Our target is GMP synthase from Gammaproteobacteria, an enzyme of guanine nucleotide synthesis. The sequence here may cover just one of its domains.

Target: MRVGILQADSVLPQFQKEHGDYPDMFCRILGDAGLGIEFETYAVVNGEYPINPDACDGYVITGSKKSVYDDEPWIKDLSDYIRQLHGRRKKMVGICFGHQLVAHLLGGKTEAASQGWGVGIHQSRIVQKKDFMDPAVEDFGLIVSHRDQVTELPVGAQLLAASEFCPNAMFVIDDHILALQGHPEFTREYALELMQMRAELLGVNILHAGIESLQHELHSDMVSNWIVRFIAGDPA

The site is a helical surface that mixes hydrophobic side chains with charged and polar ones. We approach it with a nanobody of 112 residues, numbered sequentially along the chain rather than by an antibody scheme.

Starting nanobody: EVQLVESGGGLVQAGGSLRLSCVASGILTDSDVMAWYRQPPGNERDWVATIYKGSTIYADSVKGRFTVSRDNAKNTLYLQMNSLEPEDTATYYCWDVLKNIWGQGTLVTVSS

Modelled complex:
Amino acid sequence: MRVGILQADSVLPQFQKEHGDYPDMFCRILGDAGLGIEFETYAVVNGEYPINPDACDGYVITGSKKSVYDDEPWIKDLSDYIRQLHGRRKKMVGICFGHQLVAHLLGGKTEAASQGWGVGIHQSRIVQKKDFMDPAVEDFGLIVSHRDQVTELPVGAQLLAASEFCPNAMFVIDDHILALQGHPEFTREYALELMQMRAELLGVNILHAGIESLQHELHSDMVSNWIVRFIAGDPA
Amino acid sequence: EVQLVESGGGLVQAGGSLRLSCVASGILTDSDVMAWYRQPPGNERDWVATIYKGSTIYADSVKGRFTVSRDNAKNTLYLQMNSLEPEDTATYYCWDVLKNIWGQGTLVTVSS
């Protein structure tokens, strides 16, 4: 199975030595979840795209520091490409920015969260189960790091998981789009680096709550399994 | 097995100072996230301060009066408490956030 990583941002250079870049993080967490997965990275933030969208079995759209509504040429280009993939019913998984972009493009809405920044480990409750979500669980924890969130789902989207902070935490569209706000590719250590870097922006209350939440259970391996099953497999 | 042991608590008059210590049985580095919490009598634990690498953050109720620091060579976390008030009366705990390990606590009583 070949997974294309649509890279919408990079880990800051000072953090890359310890943590790798976002494609490295996805290769690690998704590679551990599935046997013989091959990865191809496309730096869409720099205008690099697959020559043939059928070269990969599915695509993962990474997070980004930009907002989906920013006036950036690369966001417009990525938006056009996502519409093309959608029209071809190619498997897509949107993470954070990718989650927000998919919703925003396909008739939903992404905007700055009235709750402010979401950081740390957030627990989400499963509200609807699909076959790729094995084992069957009631809830899961993922690291979050976002100022914006999906406030309206696209028509036809099915909500799969919600948290108090992020009501539209995970959804699917048809059999080929999966999107989640949380970062299965982040470690607690990387999340700490991001929170530390943004300490003044977050303010003491959000920063403390985010740091404290890192004691909570993290289900990144399980969610990565779901992503691999979603891309590789049978219709949801 | 890593253990955390707090010490330095006691009785102090309002306006006084105390320095709490938290000694770890394992190695502490700047990569460890360490925190102080306190539990006032009959109440839940409240966050006091956190230190990670070169950064410290404080609850509003103690900002400017308390200082958290660490000495990695001694595997020790400190809480310097100045201008103590009766409302600071509590059992003080240190916590290794990522390992989710708590100390047993040290009692601080601030008399008026």
């Amino acid at each position: 199975m070949r997974v294309g990583i649509l890279q919408a941002d990079s880990v800051l250079p000072q953090f890359q030595k310890e943590h790798g870049d976002y494609p490295d993080m996805f290769c690690r967490i998704l590679g551990d979840a599935g046997l013989g997965i091959e990865f191809e990275t496309y730096a869409v933030v720099n205008g690099e795209y697959p020559i043939n969208p059928d070269a990969c079995d599915g695509y993962v759209i990474t997070g980004s520091k930009k907002s989906v509504y920013d006036d950036e040429p690369w966001i417009k280009d990525l938006s056009d490409y996502i519409r093309q993939l959608h029209g071809r019913r190619k498997k897509m998984v949107g993470i954070c920015f990718g989650h927000q972009l998919v919703a925003h493009l396909l008739g939903g809405k992404t905007e700055a969260a009235s709750q402010g920044w979401g950081v740390g480990i957030h627990q989400s409750r499963i509200v609807q189960k699909k076959d790729f979500m094995d084992p069957a669980v009631e809830d899961f924890g993922l690291i979050v790091s976002h100022r914006d969130q999906v406030t309206e789902l696209p028509v036809g989207a099915q909500l799969l998981a919600a948290s108090e902070f992020c009501p539209n935490a995970m959804f699917v569209i048809d059999d080929h789009i999966l999107a989640l706000q949380g970062h299965p590719e982040f470690t607690r250590e990387y999340a700490l680096e991001l929170m530390q870097m943004r300490a003044e922006l977050l303010g003491v209350n959000i920063l403390h709550a985010g740091i404290e939440s890192l004691q909570h259970e993290l289900h990144s391996d399980m969610v990565s399994n779901w992503i691999v099953r979603f891309i590789a497999g049978d219709p949801a | 097995e890593v253990q955390l042991v707090e010490s330095g608590g006691g009785l102090v008059q309002a306006g006084g100072s105390l320095r709490l210590s938290c000694v770890a049985s394992g190695i502490l580095t700047d990569s460890d996230v360490m925190a102080w919490y306190r539990q006032p009598p009959g109440n839940e634990r409240d966050w006091v301060a956190t230190i990670y690498k070169g950064s410290t953050i404080y609850a509003d109720s103690v900002k400017g009066r308390f200082t958290v620091s660490r000495d990695n060579a001694k595997n020790t976390l400190y809480l310097q408490m100045n201008s103590l008030e009766p409302e600071d009366t509590a059992t003080y705990y240190c916590w290794d956030v990522l390992k989710n390990i708590w100390g047993q606590g040290t009692l601080v009583t601030v008399s008026s």

Every structure here is computed, and every effect on binding is a judgment drawn from a model's rating of the interface, with nothing measured. Each step mutates the reference, meaning the best design so far, and is compared with it.

## Step 1: K53H

We begin in CDR2 with K53H. The nanobody's lysine forms a salt bridge with the target's E193.

The mutant is predicted to bind far more weakly, so the reference stays. The model cannot place it on the target with confidence, leaving no contacts to interpret. Histidine is shorter and mostly neutral, so loss of the salt bridge is a plausible cause.

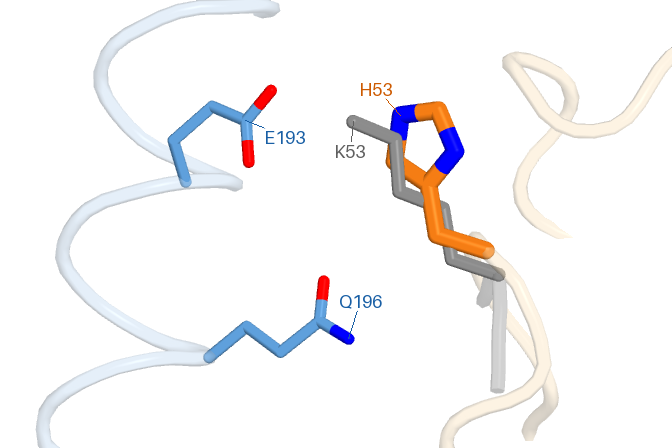
K53H near the target's E193 and Q196, with the old side chain in gray, the new one in orange and target residues in blue. Only one of the repeated predictions is pictured each time, with dashes for its possible hydrogen bonds; the discussion ignores those that don't recur across predictions.

## Step 2: Y52R

Next door we try Y52R. This tyrosine lies against the target's L192 and Q196 and hydrogen bonds to E193.

The result is expected to be a much weaker binder, and we keep the tyrosine. Arginine retains those neighbors while adding a salt bridge to E193 and a hydrogen bond to Q196, so the contacts alone don't explain the drop. Perhaps a broad, rigid ring suits this surface better than a flexible charged chain.

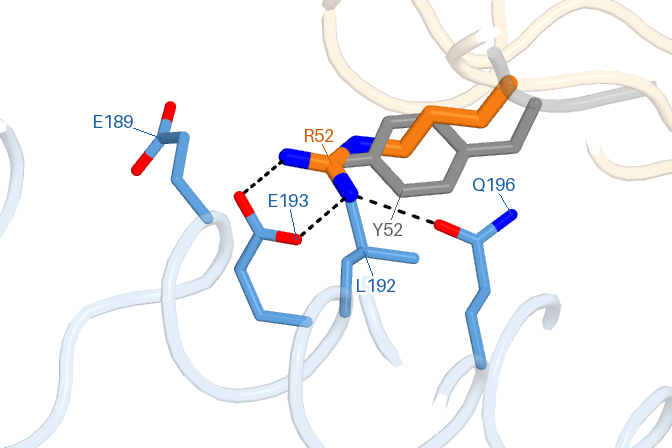
Y52R with the target's E189, L192, E193 and Q196.

## Step 3: T50I

Still in CDR2, we make T50I. The threonine only grazes the target's I211.

This design is predicted to bind more tightly and becomes the reference. Isoleucine settles against I211, and the nanobody's framework residue Y37 gains a hydrogen bond to the target's H208. Trading a hydroxyl for more hydrocarbon probably fills space beside a hydrophobic partner.

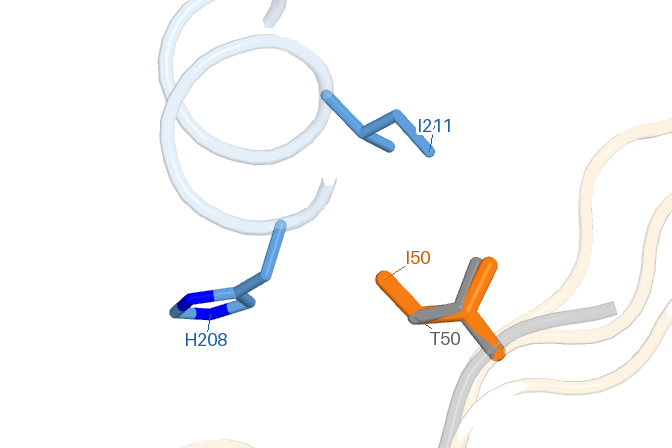
T50I with the target's H208 and I211.

## Step 4: W95D

We move to CDR3 for W95D. The tryptophan rests on the target's E212 and Q215.

Weaker binding is predicted, so W95 stays. Aspartate hydrogen bonds to Q215 but gives up E212, and amid other shifts the nanobody's L98 loses the target's L192. A small acid covers much less surface than tryptophan and may also sit poorly near a glutamate.

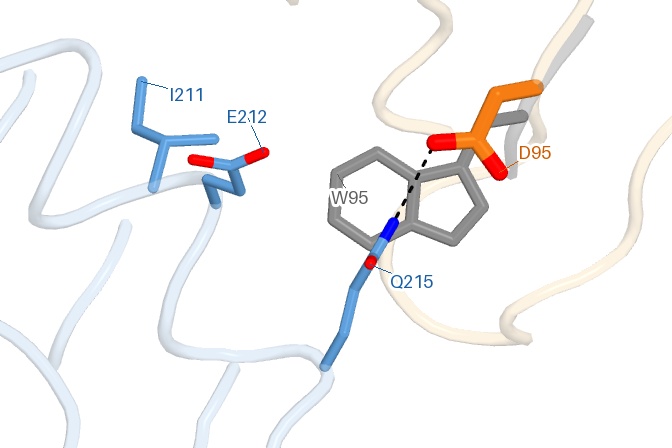
W95D with the target's I211, E212 and Q215.

## Step 5: S31K and V33A

Here are two mutations in CDR1, S31K and V33A. The serine has no lasting contact with the target, while the valine leans on its L192.

Together they give what is expected to be a much stronger binder, our new reference. K31 reaches the target's E18 to form a salt bridge, while A33 only brushes L192. The nanobody's I50 also gains contact with the target's H208, as Y37 loses its hydrogen bond there. The new charge pair is an attractive explanation, but this step cannot separate the two mutations.

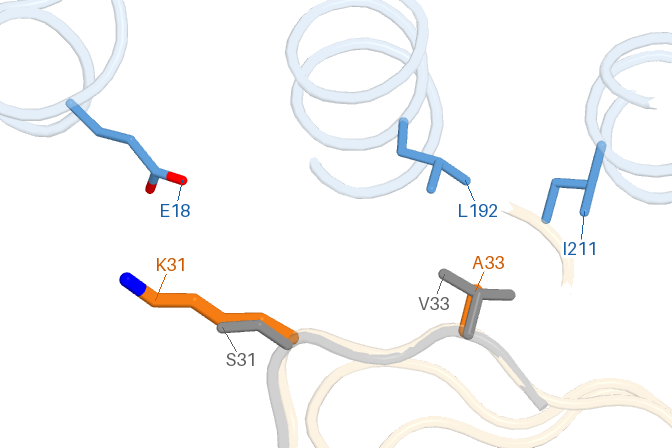
V33A and S31K with the target's E18, L192 and I211.

## Step 6: T29S and S55G

We now combine T29S in CDR1 with S55G in CDR2. T29 makes no consistent target contact, and S55 hydrogen bonds to the target's Q196.

The pair is predicted to bind more tightly, and both are carried forward. Neither new residue holds a steady contact, but their surroundings change. The nanobody's Y52 trades the target's L192 for A199 and L207, W95 gains I211, and K53 loses its salt bridge to E193. Glycine may let CDR2 settle onto more hydrophobic surface, although we cannot assign the gain to either mutation.

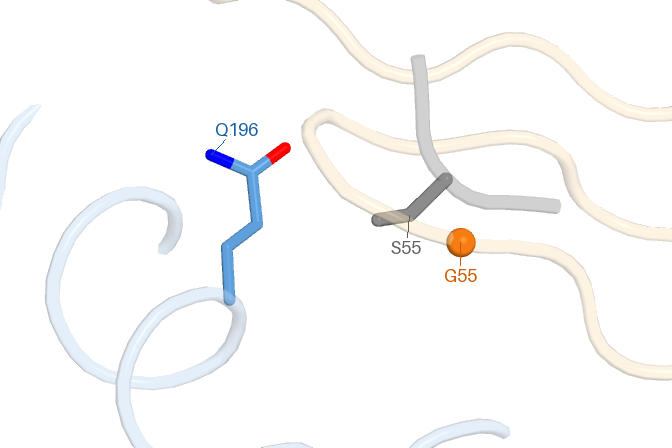
S55G with the target's Q196.

## Step 7: A33V

A33V restores the original valine. In the current reference, the alanine sits against the target's L192.

Predicted binding is essentially unchanged, and A33 remains. Valine touches both L192 and I211 without apparent benefit. Since either small side chain serves here, K31 probably accounts for the gain in step 5, though the background has since changed.

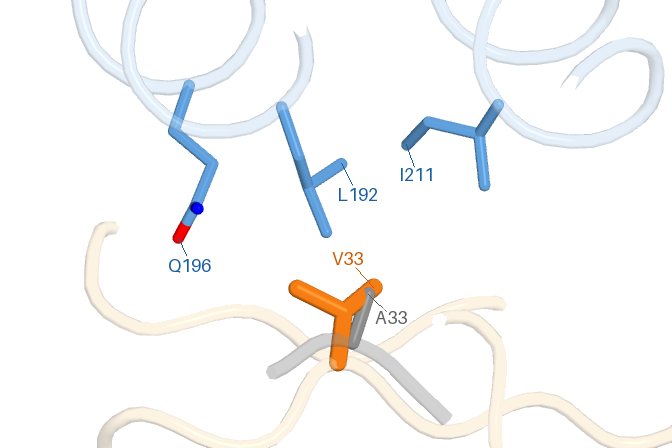
A33V with the target's L192, Q196 and I211.

## Step 8: W95M and L98H

Back in CDR3, we pair W95M with L98H. The tryptophan spans the target's I211, E212 and Q215, and the leucine meets R188, E189 and L192.

This combination is expected to be a far weaker binder and is dropped. M95 keeps only Q215, and H98 only R188. The nanobody's A33, Y37 and W47 also lose contacts, and its D32 comes close to the like-charged E189 of the target. Reduced hydrophobic coverage probably unsettles the interface, with either mutation or both responsible.

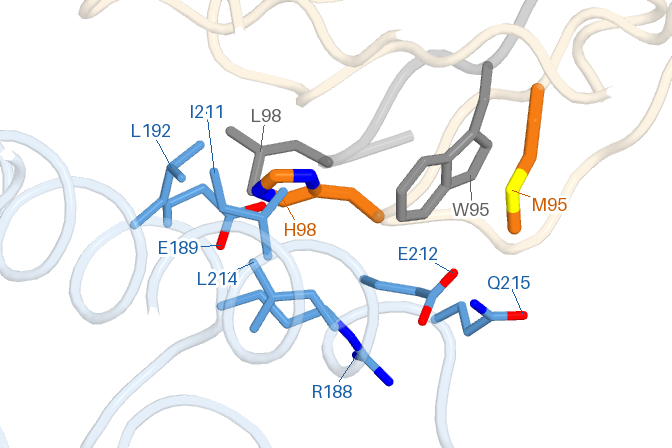
L98H and W95M with the target's R188, E189, L192, I211, E212, L214 and Q215.

## Step 9: Y58H

Y58H changes a CDR2 tyrosine that makes only glancing contact with the target's V204.

We expect about the same binding, so the reference stands. Histidine skims V204 just as lightly, suggesting that this position is too peripheral for the choice of ring to matter.

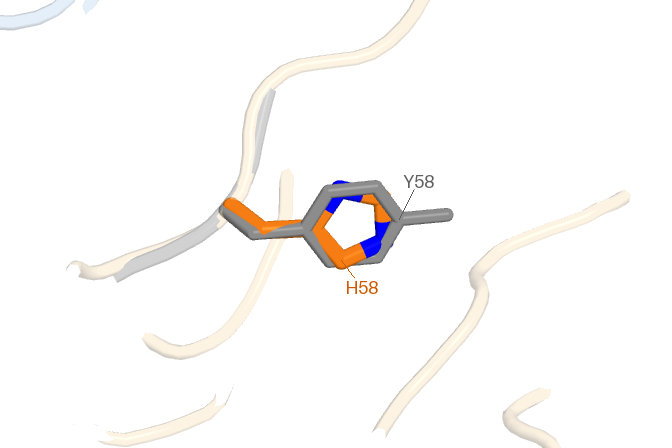
Y58H, with no target residue near enough to be drawn.

## Step 10: L98I

Now comes L98I, at the CDR3 leucine that lies against the target's R188, E189 and L192.

The mutant is predicted to bind about as tightly as the reference, which keeps its leucine. Isoleucine preserves the same partners. Similar size and hydrophobicity seem sufficient, wherever the side chain branches.

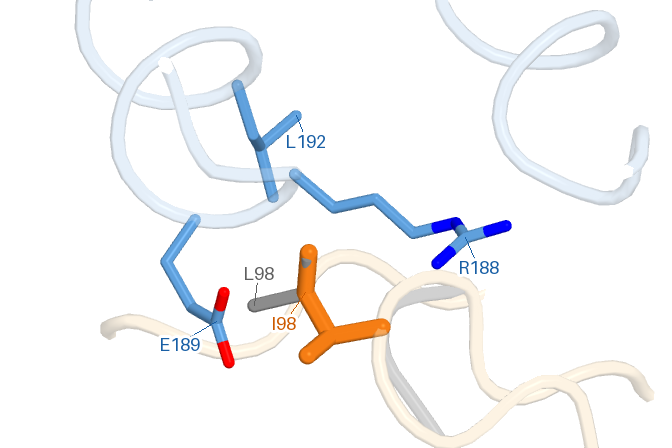
L98I with the target's R188, E189 and L192.

## Step 11: D32N

In CDR1, D32N removes the charge from an aspartate at the fringe of the target's L192 and Q196.

No real change in binding is predicted, and we retain D32. Asparagine makes the same faint contacts, so the charge appears to matter little in this pose.

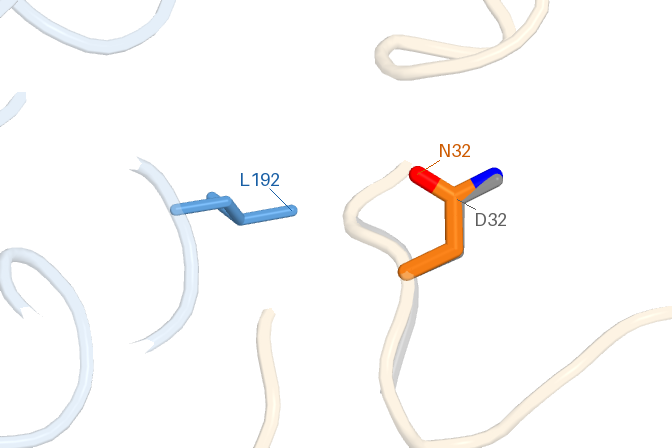
D32N with the target's L192.

## Step 12: I50Y and W95N

We next try I50Y with W95N. The isoleucine nestles against the target's H208 and I211, while the tryptophan covers I211, E212 and Q215.

Binding is predicted to be far weaker, and neither mutation is kept. Y50 retains both partners, but N95 offers just a hydrogen bond to Q215. The nanobody's Y37 and V97 also lose their packing with the target's E212 and L214, respectively. The echo of step 4 points to the missing tryptophan, though the bulkier Y50 may contribute.

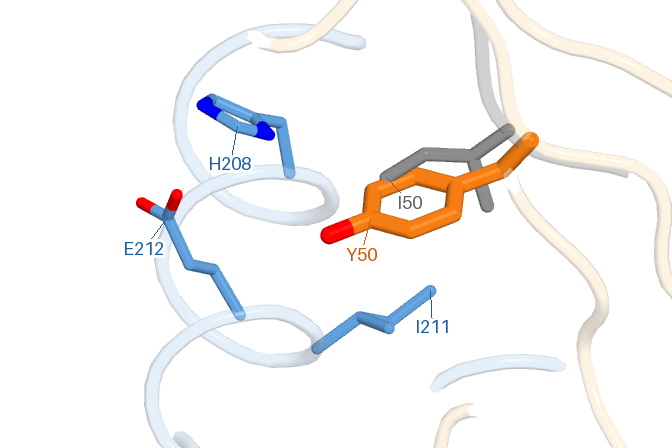
I50Y with the target's H208, I211 and E212.

## Step 13: A33V and Y52W

This step joins A33V with Y52W. The alanine contacts the target's L192, and the tyrosine lies across Q196, A199 and L207.

The design is expected to bind comparably, leaving the reference in place. Both new residues keep those partners, and the nanobody's W47 adds a hydrogen bond to the target's H208. Since A33V alone made little difference, position 52 appears to accept another large aromatic ring.

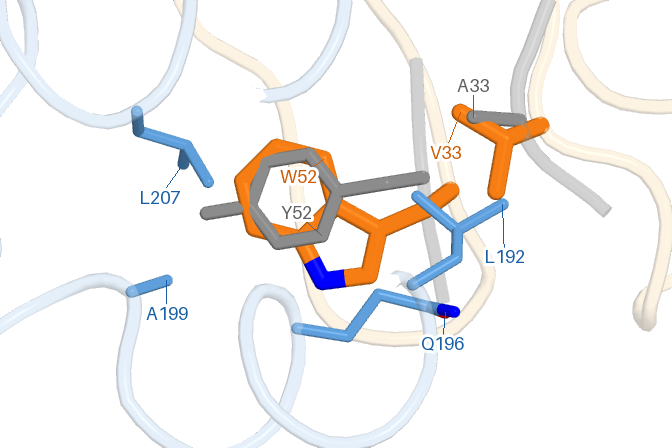
Y52W and A33V with the target's L192, Q196, A199 and L207.

## Step 14: D32Y and N100E

Here we make D32Y in CDR1 and N100E in CDR3. The aspartate lightly touches the target's L192 and Q196, and the asparagine rests against Q215.

The outcome is expected to be a weaker binder, so we set it aside. Y32 only grazes Q196, while E100 leaves Q215 for a salt bridge with R188. Meanwhile the nanobody's W95 loses the target's I211, and Y37 its packing with E212. The new charge pair may not repay that disturbance, but the two mutations remain entangled.

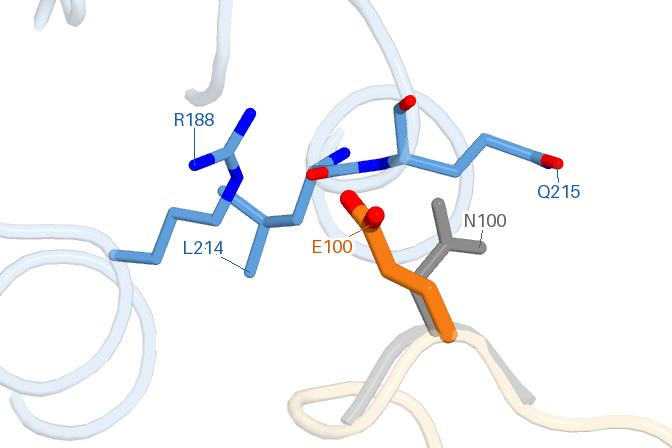
N100E with the target's R188, L214 and Q215.

## Step 15: Y52A and I57D

Within CDR2, we combine Y52A and I57D. The tyrosine covers the target's Q196, A199 and L207, and the isoleucine meets V204, L207 and H208.

This design is predicted to bind much more weakly and is discarded. The model finds no reliable arrangement for the complex. Removing a ring while placing a charge against hydrophobic residues would plausibly undermine this patch, though we cannot apportion the effect.

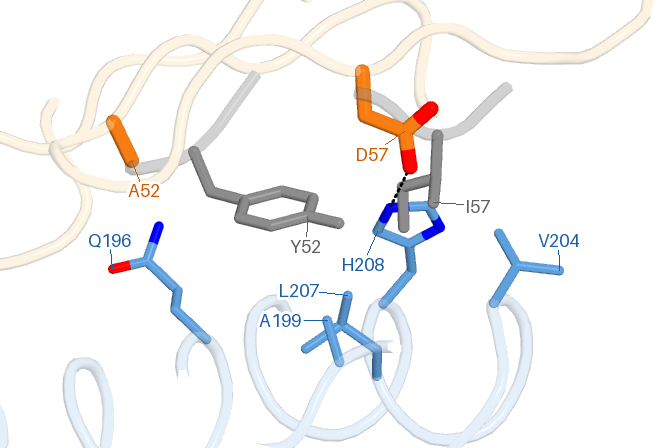
I57D and Y52A with the target's Q196, A199, V204, L207 and H208.

## Step 16: Y52R and K53G

We turn to Y52R together with K53G. The tyrosine lies over the target's Q196, A199 and L207, while K53 now makes a backbone hydrogen bond to Q196.

A much weaker binder is expected, and the reference holds. R52 forms a salt bridge with E193 and contacts L192 and Q196, abandoning A199 and L207. G53 has no stable contact, and the nanobody's W95 loses the target's I211. As in step 2, arginine seems a poor substitute for the ring, although glycine may add to the loss.

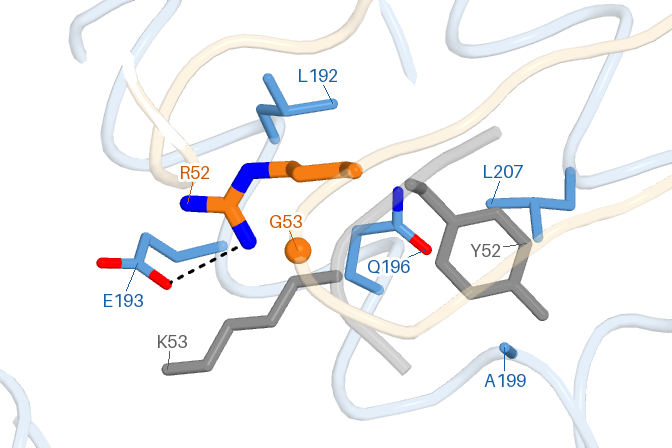
Y52R and K53G with the target's L192, E193, Q196, A199 and L207.

## What this target wants

The best design overall comes from step 6 and carries T29S, S31K, V33A, T50I and S55G. Its interface is modelled with confidence, and it is predicted to bind far more tightly than the starting nanobody.

Final nanobody: EVQLVESGGGLVQAGGSLRLSCVASGILSDKDAMAWYRQPPGNERDWVAIIYKGGTIYADSVKGRFTVSRDNAKNTLYLQMNSLEPEDTATYYCWDVLKNIWGQGTLVTVSS

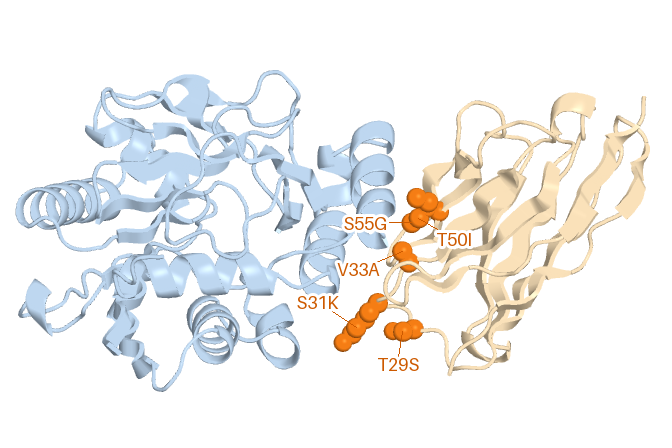
The final complex, with the target in pale blue, the nanobody in pale orange and side chains that differ from the start as orange spheres.

The predictions favor broad hydrophobic coverage of the target's helices. On the nanobody, that means isoleucine at 50 against the target's H208 and I211, a large aromatic at 52 over Q196, A199 and L207, and tryptophan at 95 across I211, E212 and Q215. Leucine or isoleucine serves at 98, beside the target's L192. Position 57 probably needs to stay hydrophobic, although it was changed only in a pair. The nanobody's Y37, W47 and V97 also line the interface but were never varied.

Around this core, the predictions favor lysine at 31, facing the target's E18, and keeping lysine at 53. Glycine at 55 is favored in company with serine at 29. There is some freedom at 33 (alanine or valine), 32 (aspartate or asparagine) and 58 (tyrosine or histidine).

Above all, the predictions argue against trading the aromatic rings at 52 and 95 for small or charged side chains, even when the replacement offers a new hydrogen bond or salt bridge.